The target is an HTH HARE-type domain-containing protein from Bacteroidales, and the sequence here may be a single domain of it.

Target sequence: MKIEEAIVYVMVKRNGGMTTDQIADAINRQGLHQRKDGQPVTSKQVYATICRFPEMFTKEAGRIMLMI

Starting design, an 85-residue minibinder: SRKEKIELVRVLFDDFLRVAEEKGGDVEDPEVLDAYGDAMEVFHDLLEQPSEAVRELAEEMLSRLAEKGYLSIVESLEVIIRRNQ

Predicted complex (target, then binder):
Amino acid sequence: MKIEEAIVYVMVKRNGGMTTDQIADAINRQGLHQRKDGQPVTSKQVYATICRFPEMFTKEAGRIMLMI
Amino acid sequence: SRKEKIELVRVLFDDFLRVAEEKGGDVEDPEVLDAYGDAMEVFHDLLEQPSEAVRELAEEMLSRLAEKGYLSIVESLEVIIRRNQ
């Protein structure tokens, strides 16, 4: 699935949000997103994606929260 | 310091634009996302303590993105900036 979809998927189970490191680790452990180069998703890439979808995500006290 | 973070964002954002150009404007490329994420982590910290210098930096970033035609990034960045005012 797309990175932004994978982020939502791992976050809907968590009350209180997640850090980008926790999100990246969960996506990679569950194999939810495949990069073209076959490398694991990084926390930086998660953060960049969060910033690209501000209608879906917000940052509070170092944690990423779902807007929905 | 705030001045050091502003300069760091300028360096990181310049690197992001350079990488994006190298990738033919593919802003979804993993290396482009990495560079953007690096810049935005520091920029987000600056937005928590807004100042005229941070506003000038934000305008510079938006102008450069618009110049390159990265309009979806302009739109998302504008939302983030407004949310933190």

The site centres on a helical face of the target bearing K44, Q45, Y47, A48, C51 and R52, bordered by R35, D37, T42 and P54 in loops and F57 and K59 in a strand. The binder meets it with helices 2 and 4. All structures and outcomes below are a model's predictions, plausible but unconfirmed by experiment.

Each trial modifies the baseline, the best design so far. Target residues are labelled as such, and all others belong to the binder.

## Trial 1

Q: In helix 2, L33 rests against target Q45 and A48, while D34 hydrogen-bonds to target T42 and Q45. What does L33K+D34L do?

A: It is predicted to be strongly deleterious, and the starting design remains the baseline. No reliable bound arrangement emerges. Losing both a nonpolar contact and hydrogen bonds is a plausible cause.

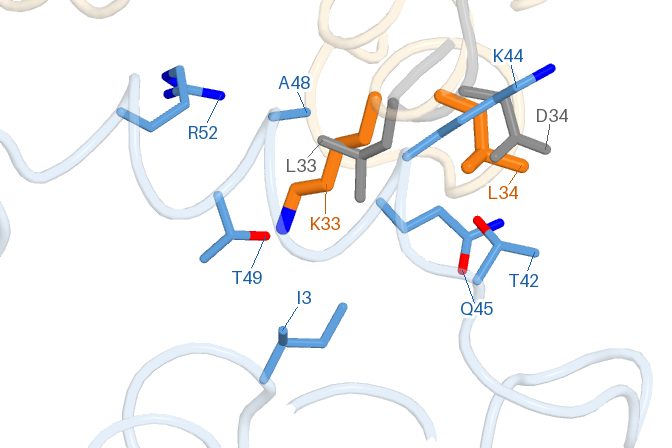
L33K+D34L is overlaid on the baseline pose near target T42, Q45 and A48, with old side chains gray, new ones orange and target residues blue. These views use one predicted model apiece and draw its polar contacts as dashes; some don't hold up in repeat predictions, and the text doesn't count them.

## Trial 2

Q: What if D34L alone replaces the hydrogen-bond partner of target T42 and Q45?

A: The variant is a poorer predicted binder, and its placement is uncertain. Leucine's side chain cannot hydrogen-bond, so it probably suits this polar patch badly. The setback is smaller than in trial 1, suggesting that L33K adds harm there.

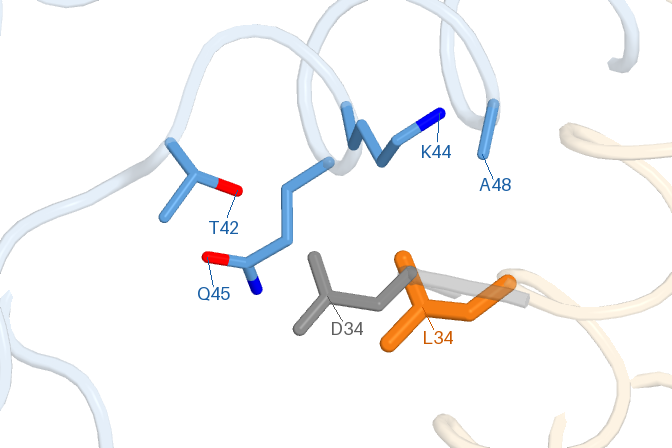
D34L is shown beside target T42, K44 and Q45.

## Trial 3

Q: L33 touches target Q45 and A48. How does the aromatic substitution L33F fare?

A: It is predicted to be deleterious. F33 keeps both contacts and reaches target T49. Elsewhere, D34 gains a salt bridge to target R35, and target R52 trades its hydrogen bond with S72 for one with the V27 backbone. These contacts do not readily explain the result, though the ring may be too bulky.

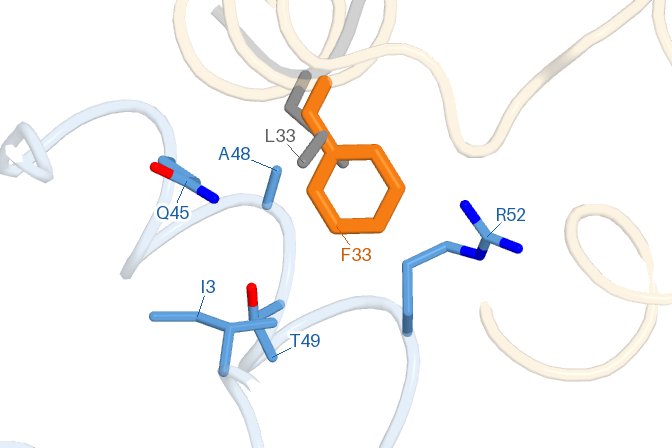
L33F appears with target Q45, A48, T49 and R52.

## Trial 4

Q: Early in helix 2, P30 lies against target R35, and its backbone hydrogen-bonds to target Q45. What follows from P30W?

A: A poorer predicted binder results. Tryptophan touches both target residues, but the backbone hydrogen bond disappears. Compact, rigid proline may position this end of the helix better.

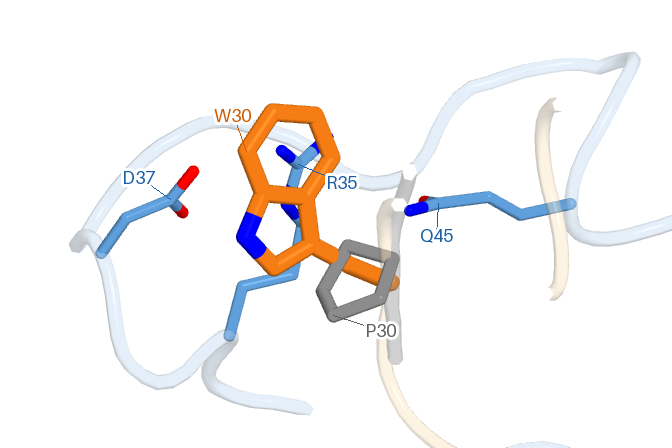
P30W is drawn with target R35, D37 and Q45.

## Trial 5

Q: I73 in helix 4 leans on target R52. What is the effect of I73R?

A: The substitution is predicted to be highly deleterious, leaving no dependable model of the complex. Placing one arginine beside another likely replaces a nonpolar contact with charge repulsion.

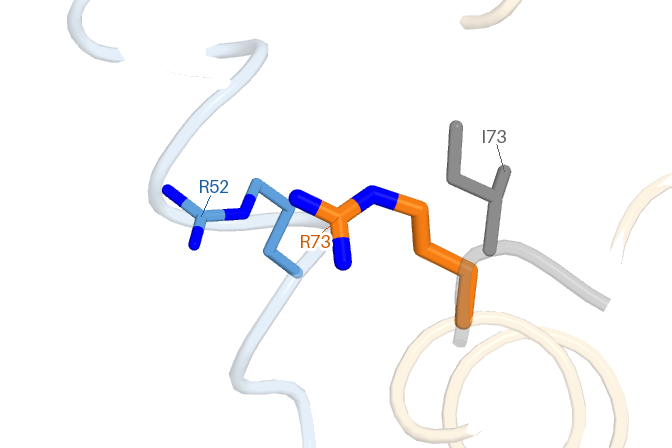
I73R is shown next to target R52.

## Trial 6

Q: Y36 in helix 2 sits against target A48 and R52. How does Y36E compare?

A: It is a far better predicted binder and becomes the baseline. E36 still touches target A48 and forms a salt bridge with target R52, which also gains contact and a backbone hydrogen bond with V27. P30 now reaches target D37. Pairing opposite charges seems to outweigh the loss of hydrogen bonds from H44 to target Y47 and from S72 to target R52.

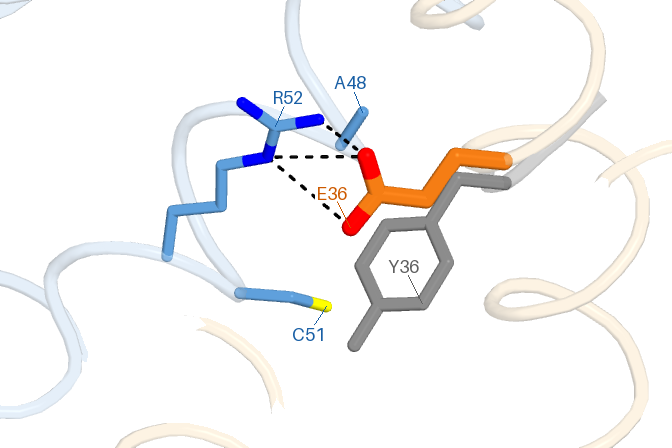
Y36E appears alongside target A48, C51 and R52.

## Trial 7

Q: L33 contacts target Q45 and A48, while E36 touches target A48 and pairs with target R52. What happens with L33E+E36W?

A: The pair is predicted to be strongly deleterious. E33 hydrogen-bonds to target Q45 and takes over the salt bridge, while W36 touches only target A48. H44 regains its bond to target Y47, but V27 loses its hold on target R52. The acid's position may matter, or tryptophan may fit badly; the trial cannot separate these.

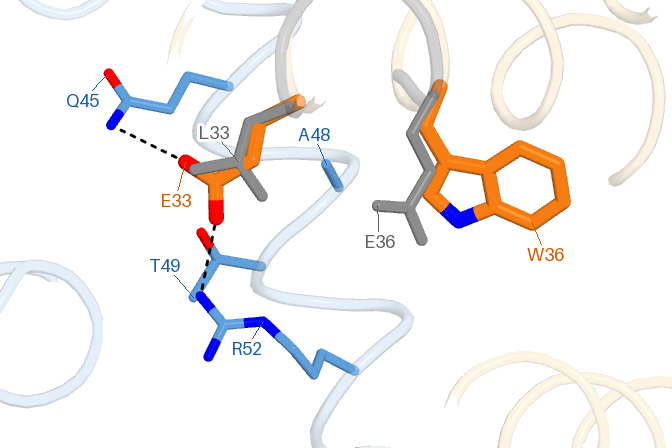
L33E+E36W is shown with target Q45, A48 and R52.

## Trial 8

Q: In helix 2, E31 has no lasting target contact, and L33 meets target Q45 and A48. What does E31Q+L33S do?

A: It is predicted to be beneficial, so both substitutions join Y36E in the baseline. Q31 grazes target R35 and D37, S33 keeps the contact with target Q45, and H44 again hydrogen-bonds to target Y47. Removing a negative charge near target D37 may help, as may a small polar residue beside target Q45, but neither substitution is tested alone.

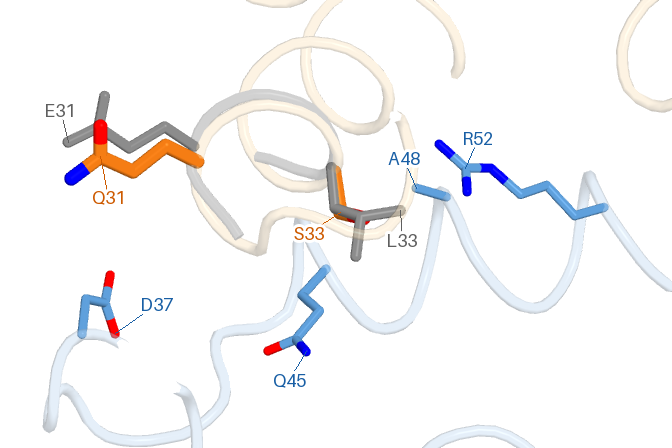
E31Q+L33S is drawn near target D37, Q45 and A48.

## Trial 9

Q: D34 now forms a salt bridge with target R35 and a hydrogen bond with target T42. In helix 4, S76 touches target R52 and P54 and hydrogen-bonds to the former's backbone. How does D34Y+S76L fare?

A: This is a much poorer predicted binder, with no well-defined docking position. Both substitutions put larger, more hydrophobic groups where polar bonds had formed, so either could be responsible.

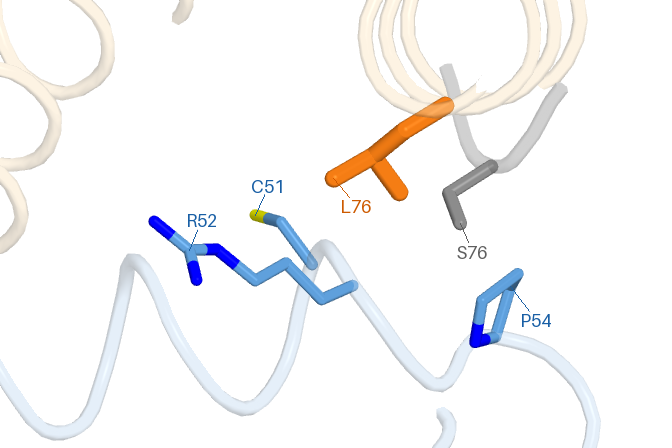
S76L is shown with target C51, R52 and P54.

## Trial 10

Q: P30 rests on target R35 and D37, and D34 bonds with target R35 and T42. What comes of P30W+D34Y?

A: The combination is predicted to be severely deleterious, and the binder cannot be placed with confidence. Two large rings probably crowd the target loop while removing the salt bridge. D34Y's own share is unknown, since it is not tried alone.

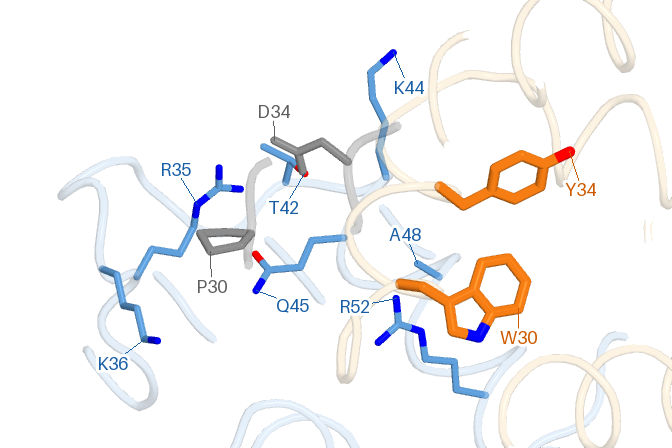
P30W+D34Y is overlaid on the baseline pose near target R35, T42 and Q45.

## Trial 11

Q: Q31 brushes target R35 and D37, while E41, further along helix 2, lies against target Y47. What is expected of Q31F+E41K?

A: The variant is a poorer predicted binder. F31 finds no stable partner, while K41 stays on target Y47 and hydrogen-bonds to target S43. D34 also touches target K44, and E48 pairs with target K59. The added contacts leave the decline unexplained, though lysine near target K44 or an exposed phenylalanine could be costly.

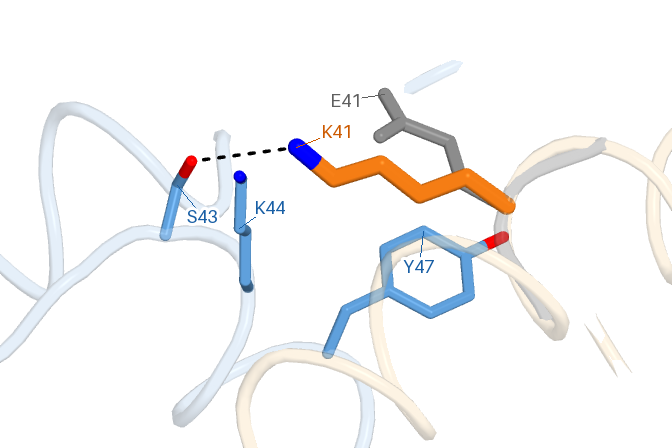
E41K appears beside target S43, K44 and Y47.

## Trial 12

Q: P30 touches target R35 and D37, and D34 engages target R35 and T42. How does P30A+D34E compare with the baseline?

A: It is predicted to be deleterious. E34 preserves the salt bridge and hydrogen bond and presses against target T42, K44 and Q45. However, A30 no longer reaches target D37, and S33 loses target Q45. The longer acid, the missing proline or both may alter how the helix sits.

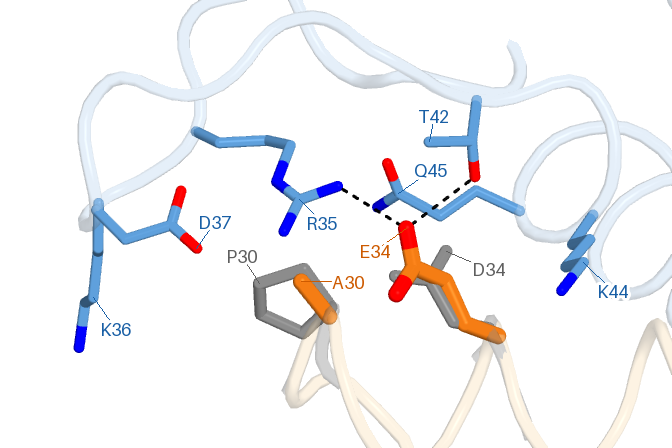
P30A+D34E is shown among target R35, D37, T42, K44 and Q45.

## Trial 13

Q: S76 lies against target R52 and P54, hydrogen-bonding to the backbone of target R52. What does S76Q do?

A: It yields a poorer predicted binder. Glutamine makes the same contacts, and E48 gains a salt bridge to target K59, so the contacts offer no explanation. A longer, more flexible side chain may simply cost more to hold in place.

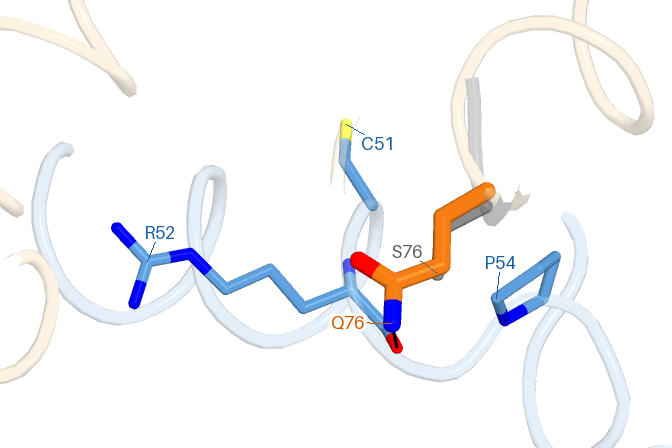
S76Q is drawn with target C51, R52 and P54.

## Trial 14

Q: G37, in the middle of helix 2, makes only glancing contact with target K44, Y47 and A48. What follows from G37Q?

A: The substitution is predicted to be strongly deleterious, and no trustworthy complex emerges. Glycine probably lets the binder and target helices approach closely, leaving no room for glutamine. Light contact need not mean spare space.

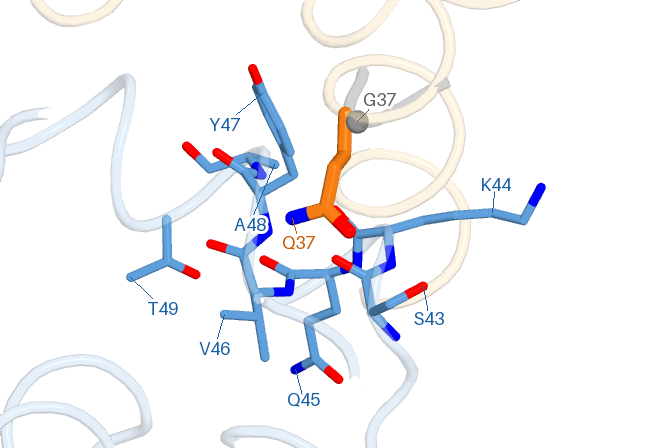
G37Q is overlaid on the baseline pose beside target K44, Y47 and A48.

## Trial 15

Q: E67 in helix 3 has no persistent contact with the target. What is the effect of E67A?

A: It is predicted to be neutral and is not carried forward. Alanine likewise finds no partner, as expected away from the interface. A salt bridge appears between E48 and target K59 without evident benefit.

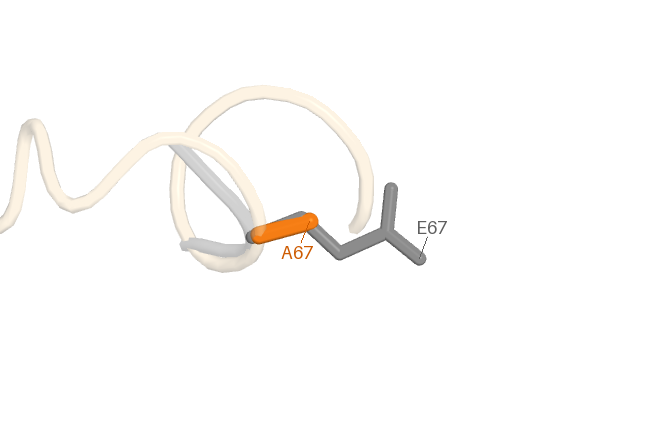
E67A is shown with no target residue near enough to draw.

## Trial 16

Q: The loop residue V27 touches target R52 and hydrogen-bonds to it through the binder's backbone. How does V27L fare?

A: Predicted binding is about the same, so the baseline stands. L27 keeps the hydrogen bond but loses the packing, while E48 pairs with target K59. A backbone bond needs no particular side chain, which may explain the tolerance.

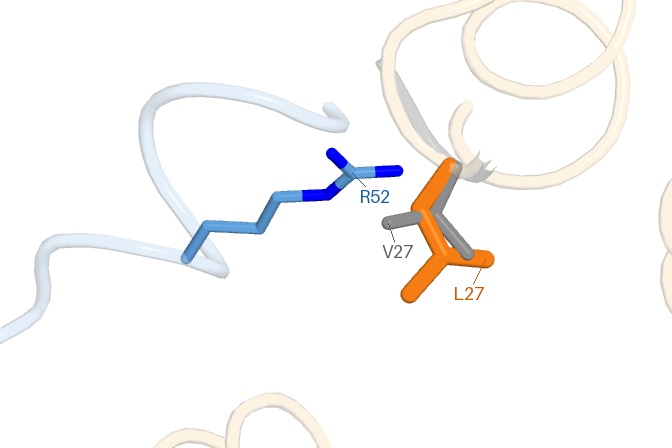
V27L appears next to target R52.

## Trial 17

Q: E41 rests against target Y47. What happens with E41M?

A: This substitution is predicted to be neutral, and the baseline keeps E41. Methionine touches target S43 and K44 as well as target Y47. The position seems to need no negative charge, since either long side chain can lie against the ring.

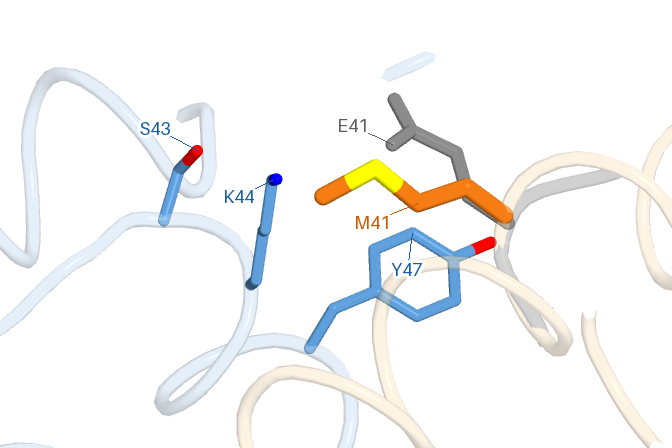
E41M is shown with target S43, K44 and Y47.

## Trial 18

Q: E36 touches target A48 and forms a salt bridge with target R52, while E41 contacts target Y47. What does E36D+E41S do?

A: The result is a far poorer predicted binder whose position on the target is unresolved. Aspartate keeps the charge but may fall short of target R52, and serine may be too small to cover target Y47. Neither effect is isolated.

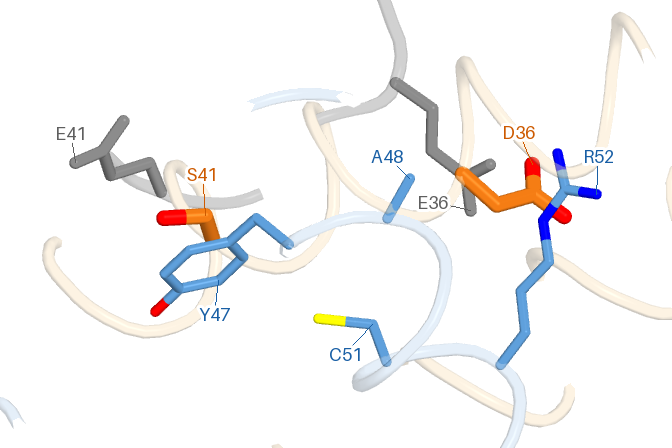
E36D+E41S is overlaid on the baseline pose near target Y47, A48 and R52.

## The best design

The baseline from trial 8, carrying E31Q+L33S+Y36E, is the best overall. It is a far better predicted binder than the starting design, with a confidently modelled interface.

Final sequence: SRKEKIELVRVLFDDFLRVAEEKGGDVEDPQVSDAEGDAMEVFHDLLEQPSEAVRELAEEMLSRLAEKGYLSIVESLEVIIRRNQ

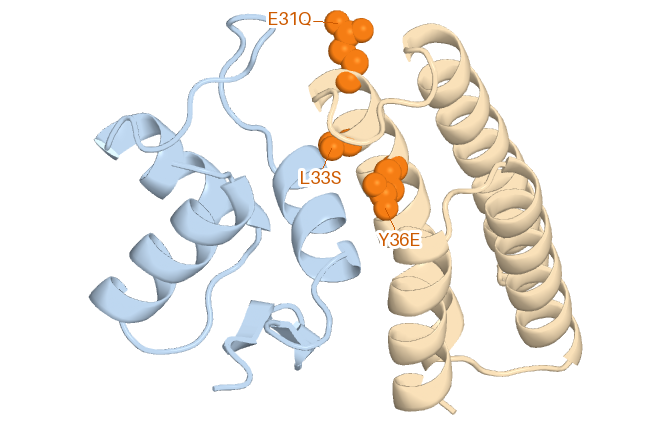
The whole final complex shows the target in pale blue and the binder in pale orange, with the side chains of E31Q+L33S+Y36E as orange spheres.

## What this target wants

The predictions favor acidic side chains facing the target's basic ones. The clearest case is glutamate at binder position 36, paired with target R52, which E28 and the V27 backbone also engage. Aspartate is favored at 34, where it meets target R35 and T42. D38 and D45 pair with target K44 and K59 respectively, although no trial tests them.

Compact residues appear to suit the close approaches: proline at 30, glycine at 37, serine at 76, and serine at 33 together with glutamine at 31. Position 41 accepts glutamate or methionine against target Y47. The remaining modelled contacts, also untested, include M40 and H44 on target Y47, M40 and I80 on target C51, V79 on target P54, and R83 bonding to the backbone of target P54 and F57.

The predictions disfavor arginine at 73 beside target R52, hydrophobic replacements for D34, aromatic rings at 30 and 33, and long side chains at 37 and 76. Matching charge and fitting the available space appear to matter more here than adding contacts.